The target is the PTS fructose-like transporter subunit IIB from Bacillota, possibly a single domain of it.

Target sequence: MKVVGITSCPSGVAHTYMAAEALKLSGQKLGIDVIIETQGGAGVENQLKQKDIDEAACVILVNDVALEGLDRFKGKKVLKMGVSDLIKKSDAVMKKIQDTFQ

Starting minibinder sequence: SMAELVQEIREHLARRVERVAREVGVSARTARRMARVVRRKFSRALREGPAESPRVLELIAAAAIKARQMKKSGDPRVAERIFAKFEAL

The predicted pose of the binder on its target:
């Protein structure tokens, strides 16, 4: 199973990366391949490849700030959540995705 | 807890730095030293402040960014110079 996402943070770069790492760790625990693009102070990093977007069961998008390139996700199932909640609830988020897309 | 999550992120990032260094041709001994540096900086920051302190957050971002830059470099000498910038933080 593959999940893709974008993390970003209105208040600084670091929560962007913390959310990305938390999601990757939670996915690893469940055998889910999680690929995260970051959109922060350094610009777009690890830009998602269209192949990975197409293969993903769903897309995780932060909802705290405007994100670039959302047209890429037309027709995809999208889960929106705040960056702080993604950090704190990454295990529950990934378990919900696993249970939904079995 | 937030402290437990940051400790897992520390280990994850330390292992990533070591793996990336090995993939681009850094010796096993030097790659293990890099991982120890990552762990040491995080452990010190966690002793000096809370898990979401500016310093801890800086280290998370820097380790993730430097690991990606090391991987893109494809060259062990360049990777060592990139890591030296992390070590200087």
């Amino acid at each position: 199973m593959k999940v893709v996402g974008i993390t970003s943070c209105p208040s600084g770069v670091a929560h962007t990366y913390m959310a990305a790492e938390a999601l990757k760790l939670s996915g690893q625990k469940l055998g889910i391949d999680v690929i995260i693009e970051t959109q922060g102070g350094a610009g777009v990093e690890n830009q998602l490849k269209q192949k990975d977007i197409d293969e993903a069961a769903c897309v995780i998008l932060v909802n705290d700030v405007a994100l670039e390139g959302l047209d890429r996700f037309k027709g995809k199932k999208v889960l929106k959540m705040g960056v702080s909640d993604l950090i704190k609830k990454s295990d529950a988020v990934m378990k919900k995705i696993q249970d939904t897309f079995q | 807890s937030m402290a437990e999550l940051v400790q897992e992120i520390r280990e994850h990032l330390a292992r990533r730095v070591e793996r990336v260094a090995r993939e681009v041709g850094v010796s096993a001994r030097t790659a293990r030293r890099m991982a120890r540096v990552v762990r040491r900086k995080f452990s010190r920051a966690l002793r000096e402040g809370p898990a979401e302190s500016p310093r801890v957050l800086e280290l998370i971002a820097a380790a993730a960014i430097k690991a990606r830059q090391m991987k893109k470099s494809g060259d062990p000498r360049v990777a060592e110079r990139i890591f030296a910038k992390f070590e200087a933080l």

All structures and outcomes here are computed predictions, not experimental measurements.

## Mutant 1: positions 12, 61 and 64

H12→R + A61→S + A64→W is predicted to strengthen binding over the starting design. On the binder's helix 1, H12 rests against target L25. Arginine keeps that contact and adds a salt bridge to target E21 and a hydrogen bond to Q28. On helix 3, A64 only grazes the target, whereas tryptophan spreads across target V13, T16, Y17, T38 and E45, hydrogen-bonding to the last. Binder S61 gives up alanine's packing against target Y17.

The pose also shifts: binder I9 and L13 meet target Y17, binder R16 pairs with target E45, and binder E8 loses its bridge to target K29. With so much changing, no single edit can take the credit. All three carry forward, and this becomes the reference, the best design so far.

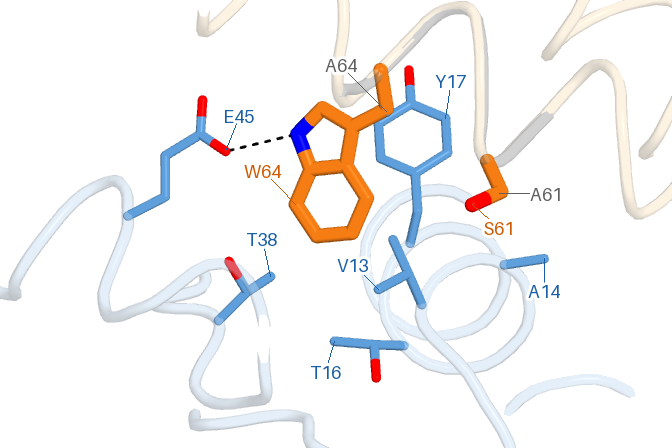
A64→W and A61→S near target V13, A14, Y17 and E45, with the old binder laid onto the new pose, old side chains in gray, new ones in orange and target residues in blue. Only one of the repeated predictions is pictured each time, with dashes for its possible hydrogen bonds; the discussion ignores those that don't recur across predictions.

## Mutant 2: position 5

L5→I is predicted to weaken binding relative to the reference. Both side chains sit against target A22 from helix 1, but binder W64 loses its contacts with target T16 and T38 and its hydrogen bond to E45. Isoleucine branches closer to the backbone than leucine, which may alter how the helix seats.

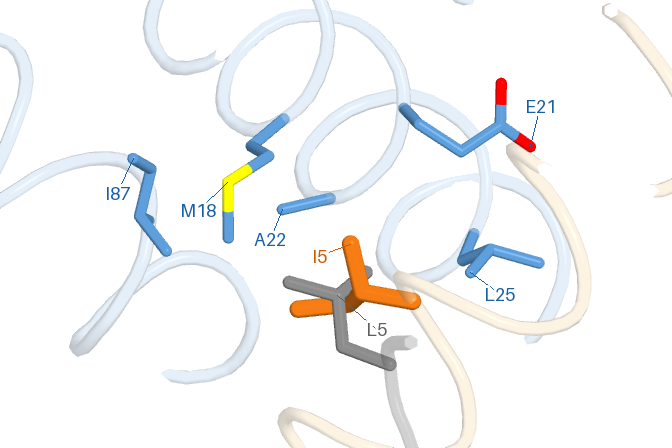
L5→I among target M18, E21, A22, L25 and I87.

## Mutant 3: position 12

The reversion R12→H is computed to be unfavorable. Histidine only brushes target Y17 and E21, giving up arginine's salt bridge to E21, packing on L25 and hydrogen bond to Q28. This isolates one edit from mutant 1 and suggests that arginine's reach and positive charge matter here, since histidine is shorter and mostly neutral.

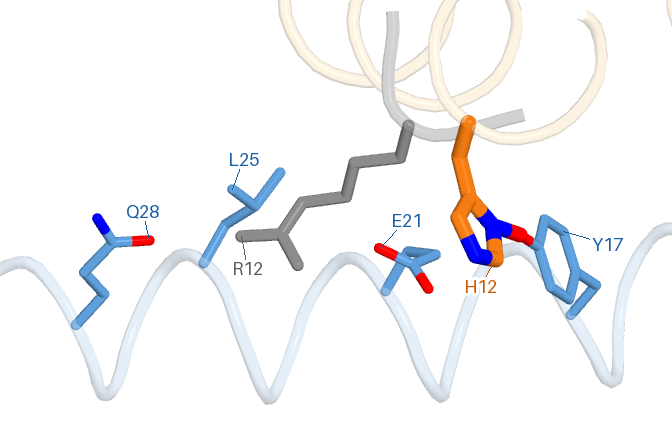
R12→H beside target Y17, E21, L25 and Q28.

## Mutant 4: position 6

V6→F leaves predicted binding about the same. On helix 1, valine hardly reaches target M18, while phenylalanine packs against it, and binder E4 gains a salt bridge to target K29. The added contacts bring no evident benefit, so the reference keeps V6.

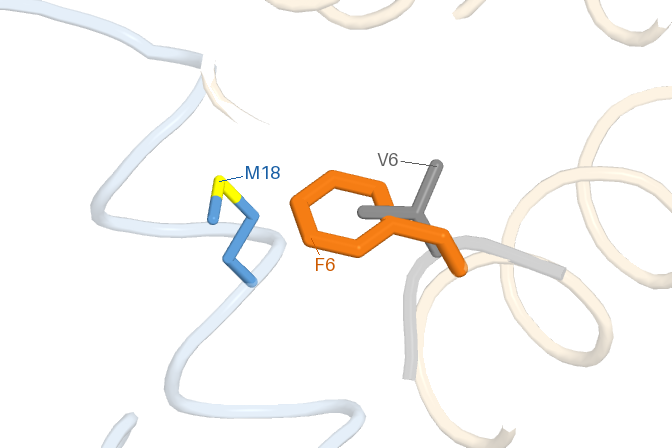
V6→F next to target M18.

## Mutant 5: positions 16, 64 and 68

For R16→H + W64→F + R68→K, the predicted effect is roughly neutral. Binder H16 loses the salt bridge to target E45, and binder F64 covers a smaller patch, target V13, Y17 and E45. Binder K68 preserves arginine's bridge to target E45 and its backbone hydrogen bond to A42, though not the one to V44. Either the lost contacts matter little or the edits offset one another. None is carried forward.

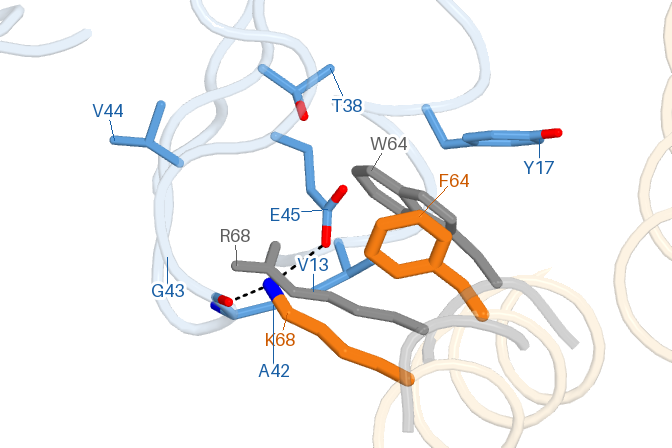
W64→F and R68→K with target V13, Y17, T38 and the loop from A42 to E45.

## Mutant 6: position 12

R12→M is expected to hurt binding. Methionine is long enough to lie against target E21 but cannot form a salt bridge with it, and the contacts with target L25 and Q28 disappear. Binder I9 also comes off target Y17. A flexible chain without the charged tip seems a poor substitute, so R12 stays.

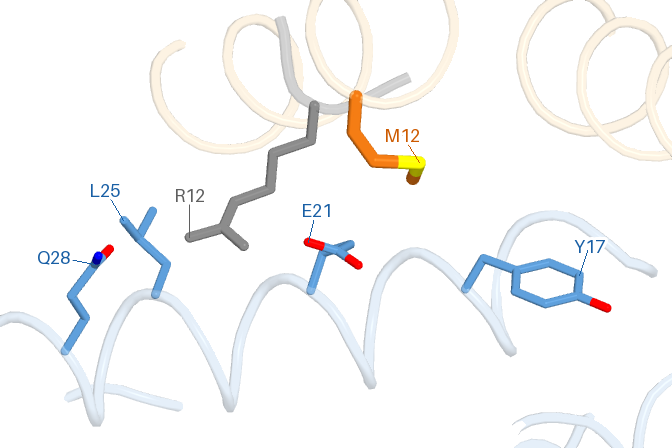
R12→M near target Y17, E21, L25 and Q28.

## Mutant 7: positions 5, 12 and 68

L5→M + R12→H + R68→K is predicted to bind much more weakly. In the reference, these positions touch target A22, the patch around E21 and the loop around A42, respectively. The mutant cannot be placed reliably on the target, so its contacts are unknown. R12→H is already unfavorable alone, but the larger loss here cannot be assigned to one edit.

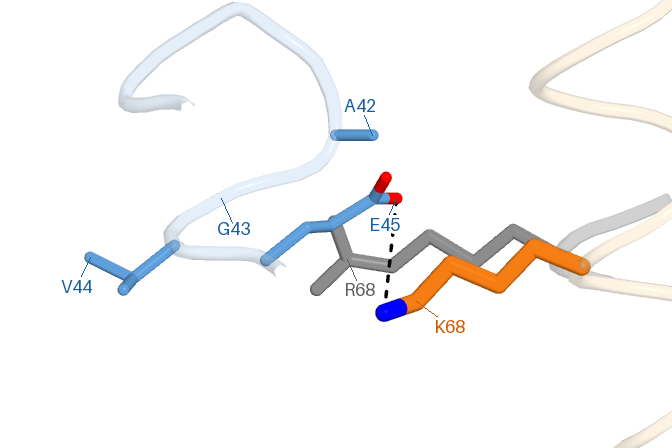
R68→K by target A42, G43, V44 and E45.

## Mutant 8: positions 5, 13 and 65

L5→M + L13→W + I65→L is computed to be strongly unfavorable. The original side chains pack against target A22, Y17 and V13, respectively, and the new pose is too uncertain to interpret. All the replacements are hydrophobic, which hints that shape and size matter at one or more of these sites.

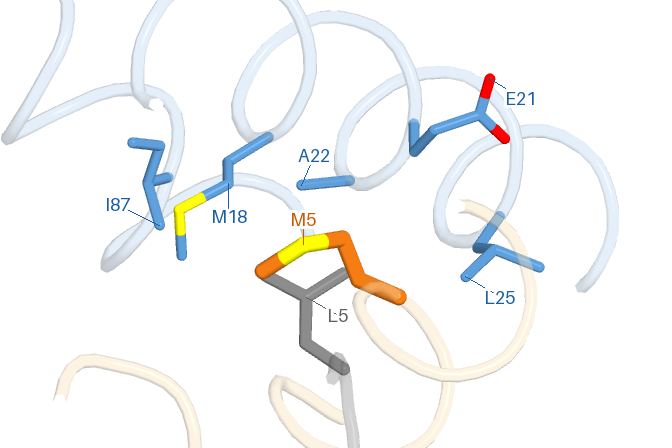
L5→M with target M18, E21, A22, L25 and I87.

## Mutant 9: position 8

E8→R is expected to help binding. The binder's glutamate on helix 1 lies against target L25. Arginine retains that packing while forming a salt bridge to target E21 and a hydrogen bond to Q28. Reversing the charge plausibly replaces repulsion near target E21 with attraction.

Binder E4 also picks up target L25 and a bridge to K29. Binder R12 still pairs with target E21, although it now sits near the like charge of target K24. This mutant becomes the reference.

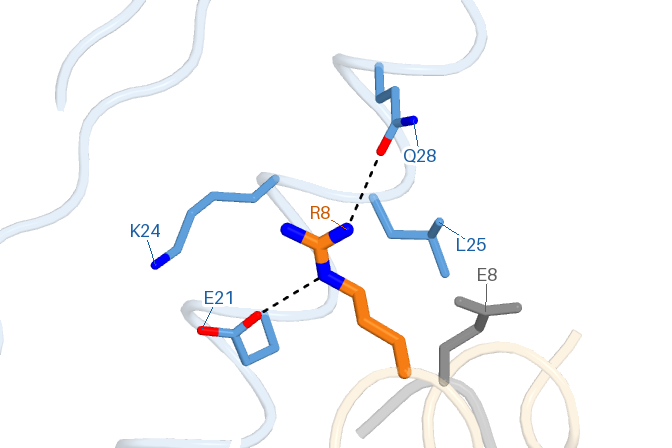
E8→R beside target E21, K24, L25 and Q28.

## Mutant 10: positions 4, 12 and 60

The predicted effect of E4→M + R12→M + I60→S is strongly negative against the new reference. The methionines remove the charges that pair with target K29 and E21, while serine puts a small polar group where binder I60 packs against target A14, Y17 and M18. Any of these could contribute, and no dependable pose emerges to tell them apart.

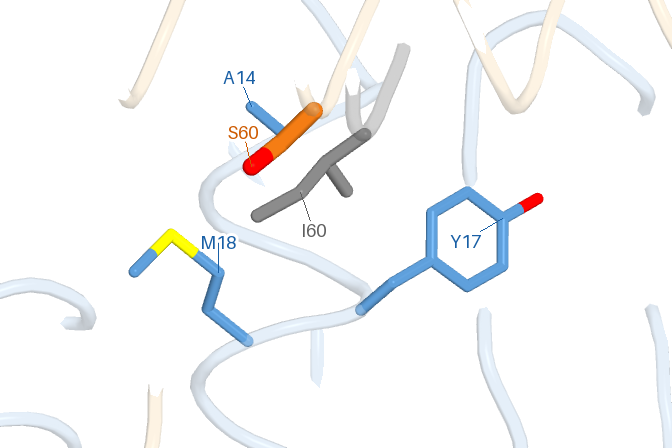
I60→S facing target A14, Y17 and M18.

## Mutant 11: position 5

L5→I, now alongside binder R8, is predicted to weaken binding greatly. Leucine touches target E21 and A22 in this reference, and isoleucine keeps only A22. That small difference hardly explains the size of the loss, but the direction matches mutant 2: leucine's shape is preferred in both backgrounds.

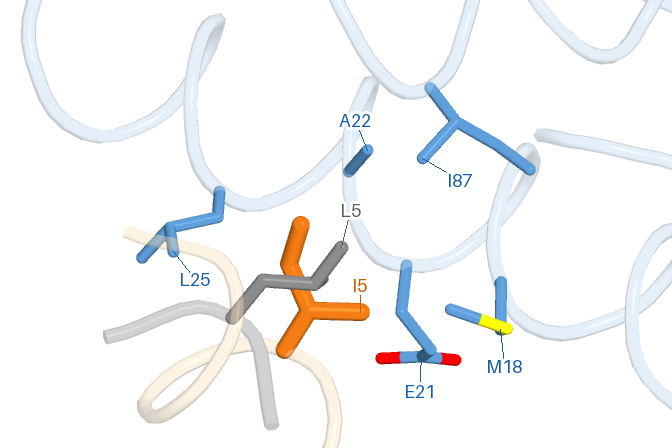
L5→I surrounded by target M18, E21, A22, L25 and I87.

## Mutant 12: positions 5, 52 and 57

L5→F + E52→Q + L57→V is expected to hurt binding considerably. Binder F5 adds target M18 to leucine's contacts, but binder R8 loses its bridge to target E21, and binder E4 leaves target L25 and K29. On helix 3, V57 merely skims target A14, where leucine packs against both A14 and M18. Binder loop position 52 has little contact before or after. Crowding at 5 and lost packing at 57 are both plausible causes, though neither is isolated.

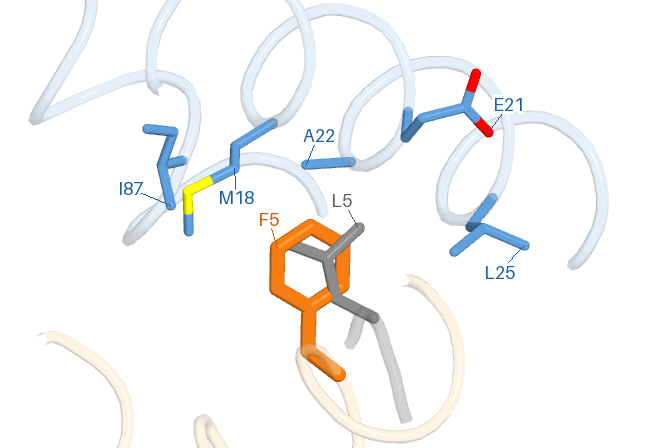
L5→F among target M18, E21, A22, L25 and I87.

## Mutant 13: position 12

With R12→W, the binder is predicted to bind far more weakly. Tryptophan settles against target Y17 and abandons the salt bridge to E21. Binder I9 loses its own contact with that tyrosine, and binder E4 parts from target L25 and K29. Aromatic packing apparently does not make up for the charge pair and may displace neighbors.

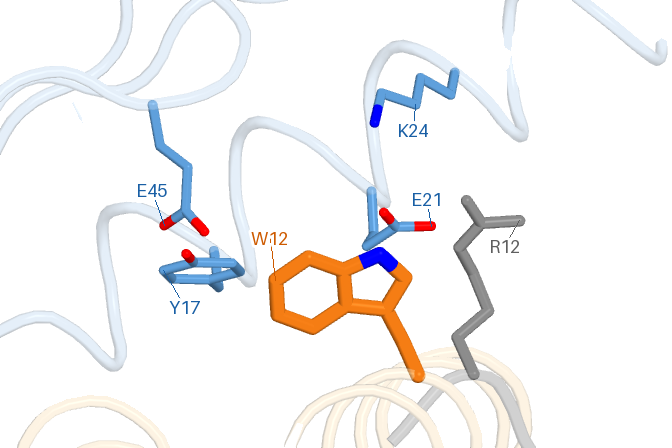
R12→W near target Y17, E21, K24 and E45.

## Mutant 14: position 68

R68→Y is computed to be unfavorable. Both residues pack against target A42 from helix 3, but only arginine hydrogen-bonds to its backbone. Lysine keeps that bond in mutant 5, so this target loop probably suits a flexible, positively charged donor better than a rigid ring.

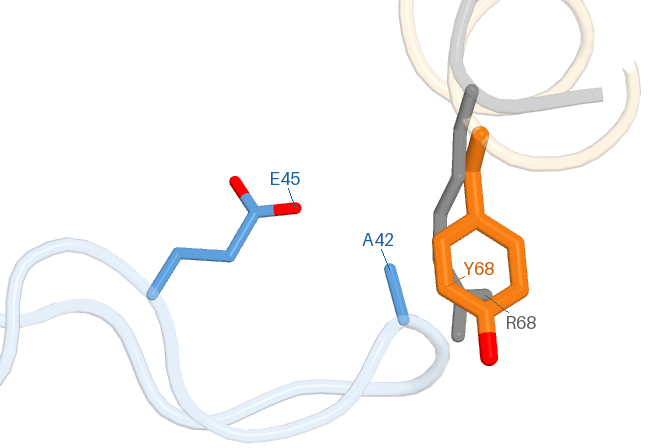
R68→Y beside target A42 and E45.

## Mutant 15: position 9

For I9→L, the predicted effect is large and negative. Isoleucine on helix 1 contacts target Y17, M18 and E21, while leucine holds only M18 and E21. Binder L13 and I60 lose target Y17 as well, although binder W64 gains a hydrogen bond to it. Isoleucine's shape seems to support a whole hydrophobic cluster around the tyrosine, which even an isomer can disturb.

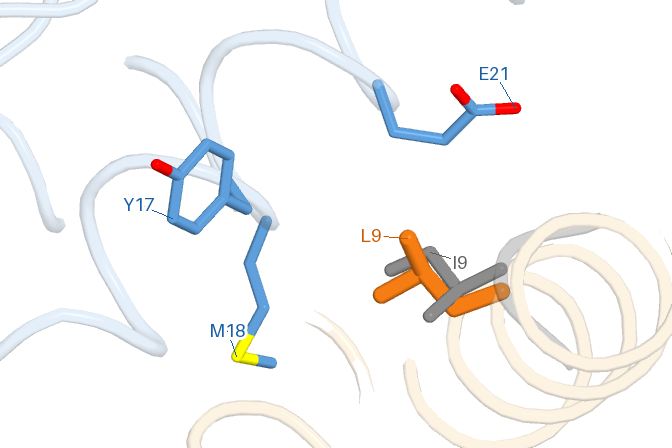
I9→L against target Y17, M18 and E21.

## Mutant 16: position 12

R12→F is predicted to weaken binding sharply. Like tryptophan, phenylalanine trades the salt bridge with target E21 for packing on Y17, and this time binder L13 and I60 lose their hold on that ring. Histidine, methionine, tryptophan and phenylalanine differ widely in shape, so their shared lack of a dependable positive charge is the simplest explanation for their losses.

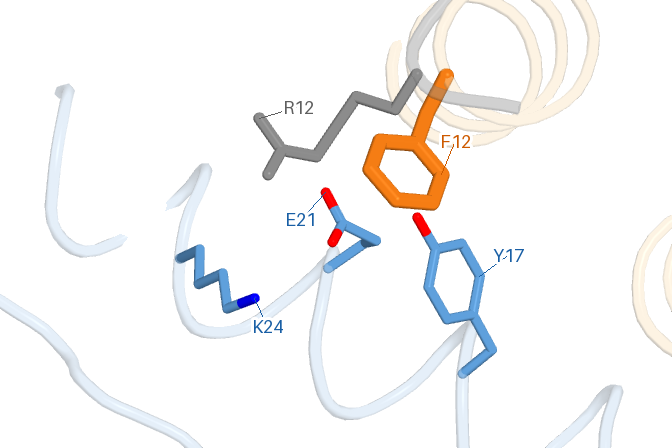
R12→F with target Y17, E21 and K24.

## Mutant 17: position 64

W64→G is predicted to bind much more tightly. Tryptophan packs against target V13, Y17 and E45 and hydrogen-bonds to E45, whereas glycine only grazes Y17 and A42. Elsewhere, binder M2 and L5 gain target M18, and binder R12 gains target Y17. Binder E4 loses its bridge to target K29, binder I60 leaves target M18, and binder R68 loses its backbone hydrogen bond to target A42.

The contacts at position 64 do not explain the gain by themselves. Removing the bulky ring may make room for other side chains, since binder R12 now reaches target T38 and E45 as well as E21. The edit is kept.

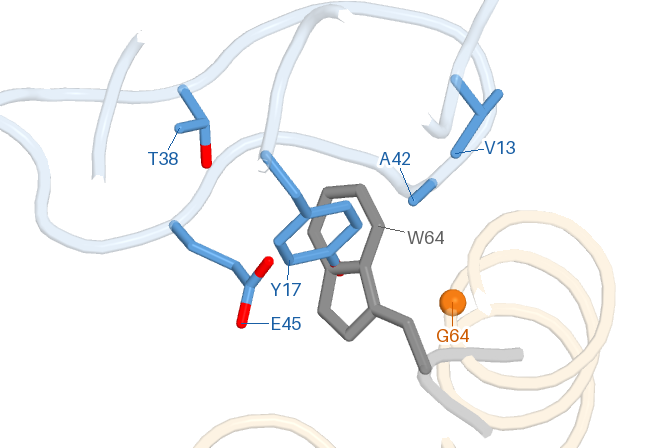
W64→G near target V13, Y17, T38, A42 and E45.

## The resulting design

Mutant 17 is the best design overall and is predicted to bind far more tightly than the start, with a confidently modelled interface. Its net edits are E8→R + H12→R + A61→S + A64→G.

Final sequence: SMAELVQRIRERLARRVERVAREVGVSARTARRMARVVRRKFSRALREGPAESPRVLELISAAGIKARQMKKSGDPRVAERIFAKFEAL

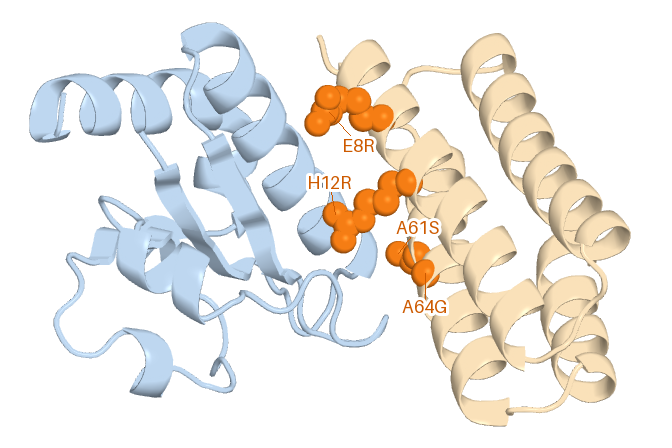
The whole final complex, with the target in pale blue, the binder in pale orange and side chains that differ from the start as orange spheres.

## What this target wants from a binder

The predictions favor arginines at binder positions 8 and 12, both pairing with target E21 despite the nearby K24. Beside them, they favor closely fitted aliphatic side chains: leucine at 5 against target M18, E21 and A22, and isoleucine at 9 against target Y17, M18 and E21. Binder L13, L57, I60 and I65 extend this surface over target V13, A14 and Y17, though none is tested alone.

Toward the target's loop from G41 to E45, the favored arrangement is glycine at binder position 64 and a flexible, positive hydrogen-bond donor at 68. Binder R16 bridges to target E45 and binder S61 bonds to the backbone of target A14, but their individual value is unresolved.

On the binder, the predictions argue against uncharged replacements at 12, swapping leucine and isoleucine at 5 or 9, and tyrosine at 68. At 64, they favor leaving space over filling it with tryptophan, however extensive that ring's contacts look.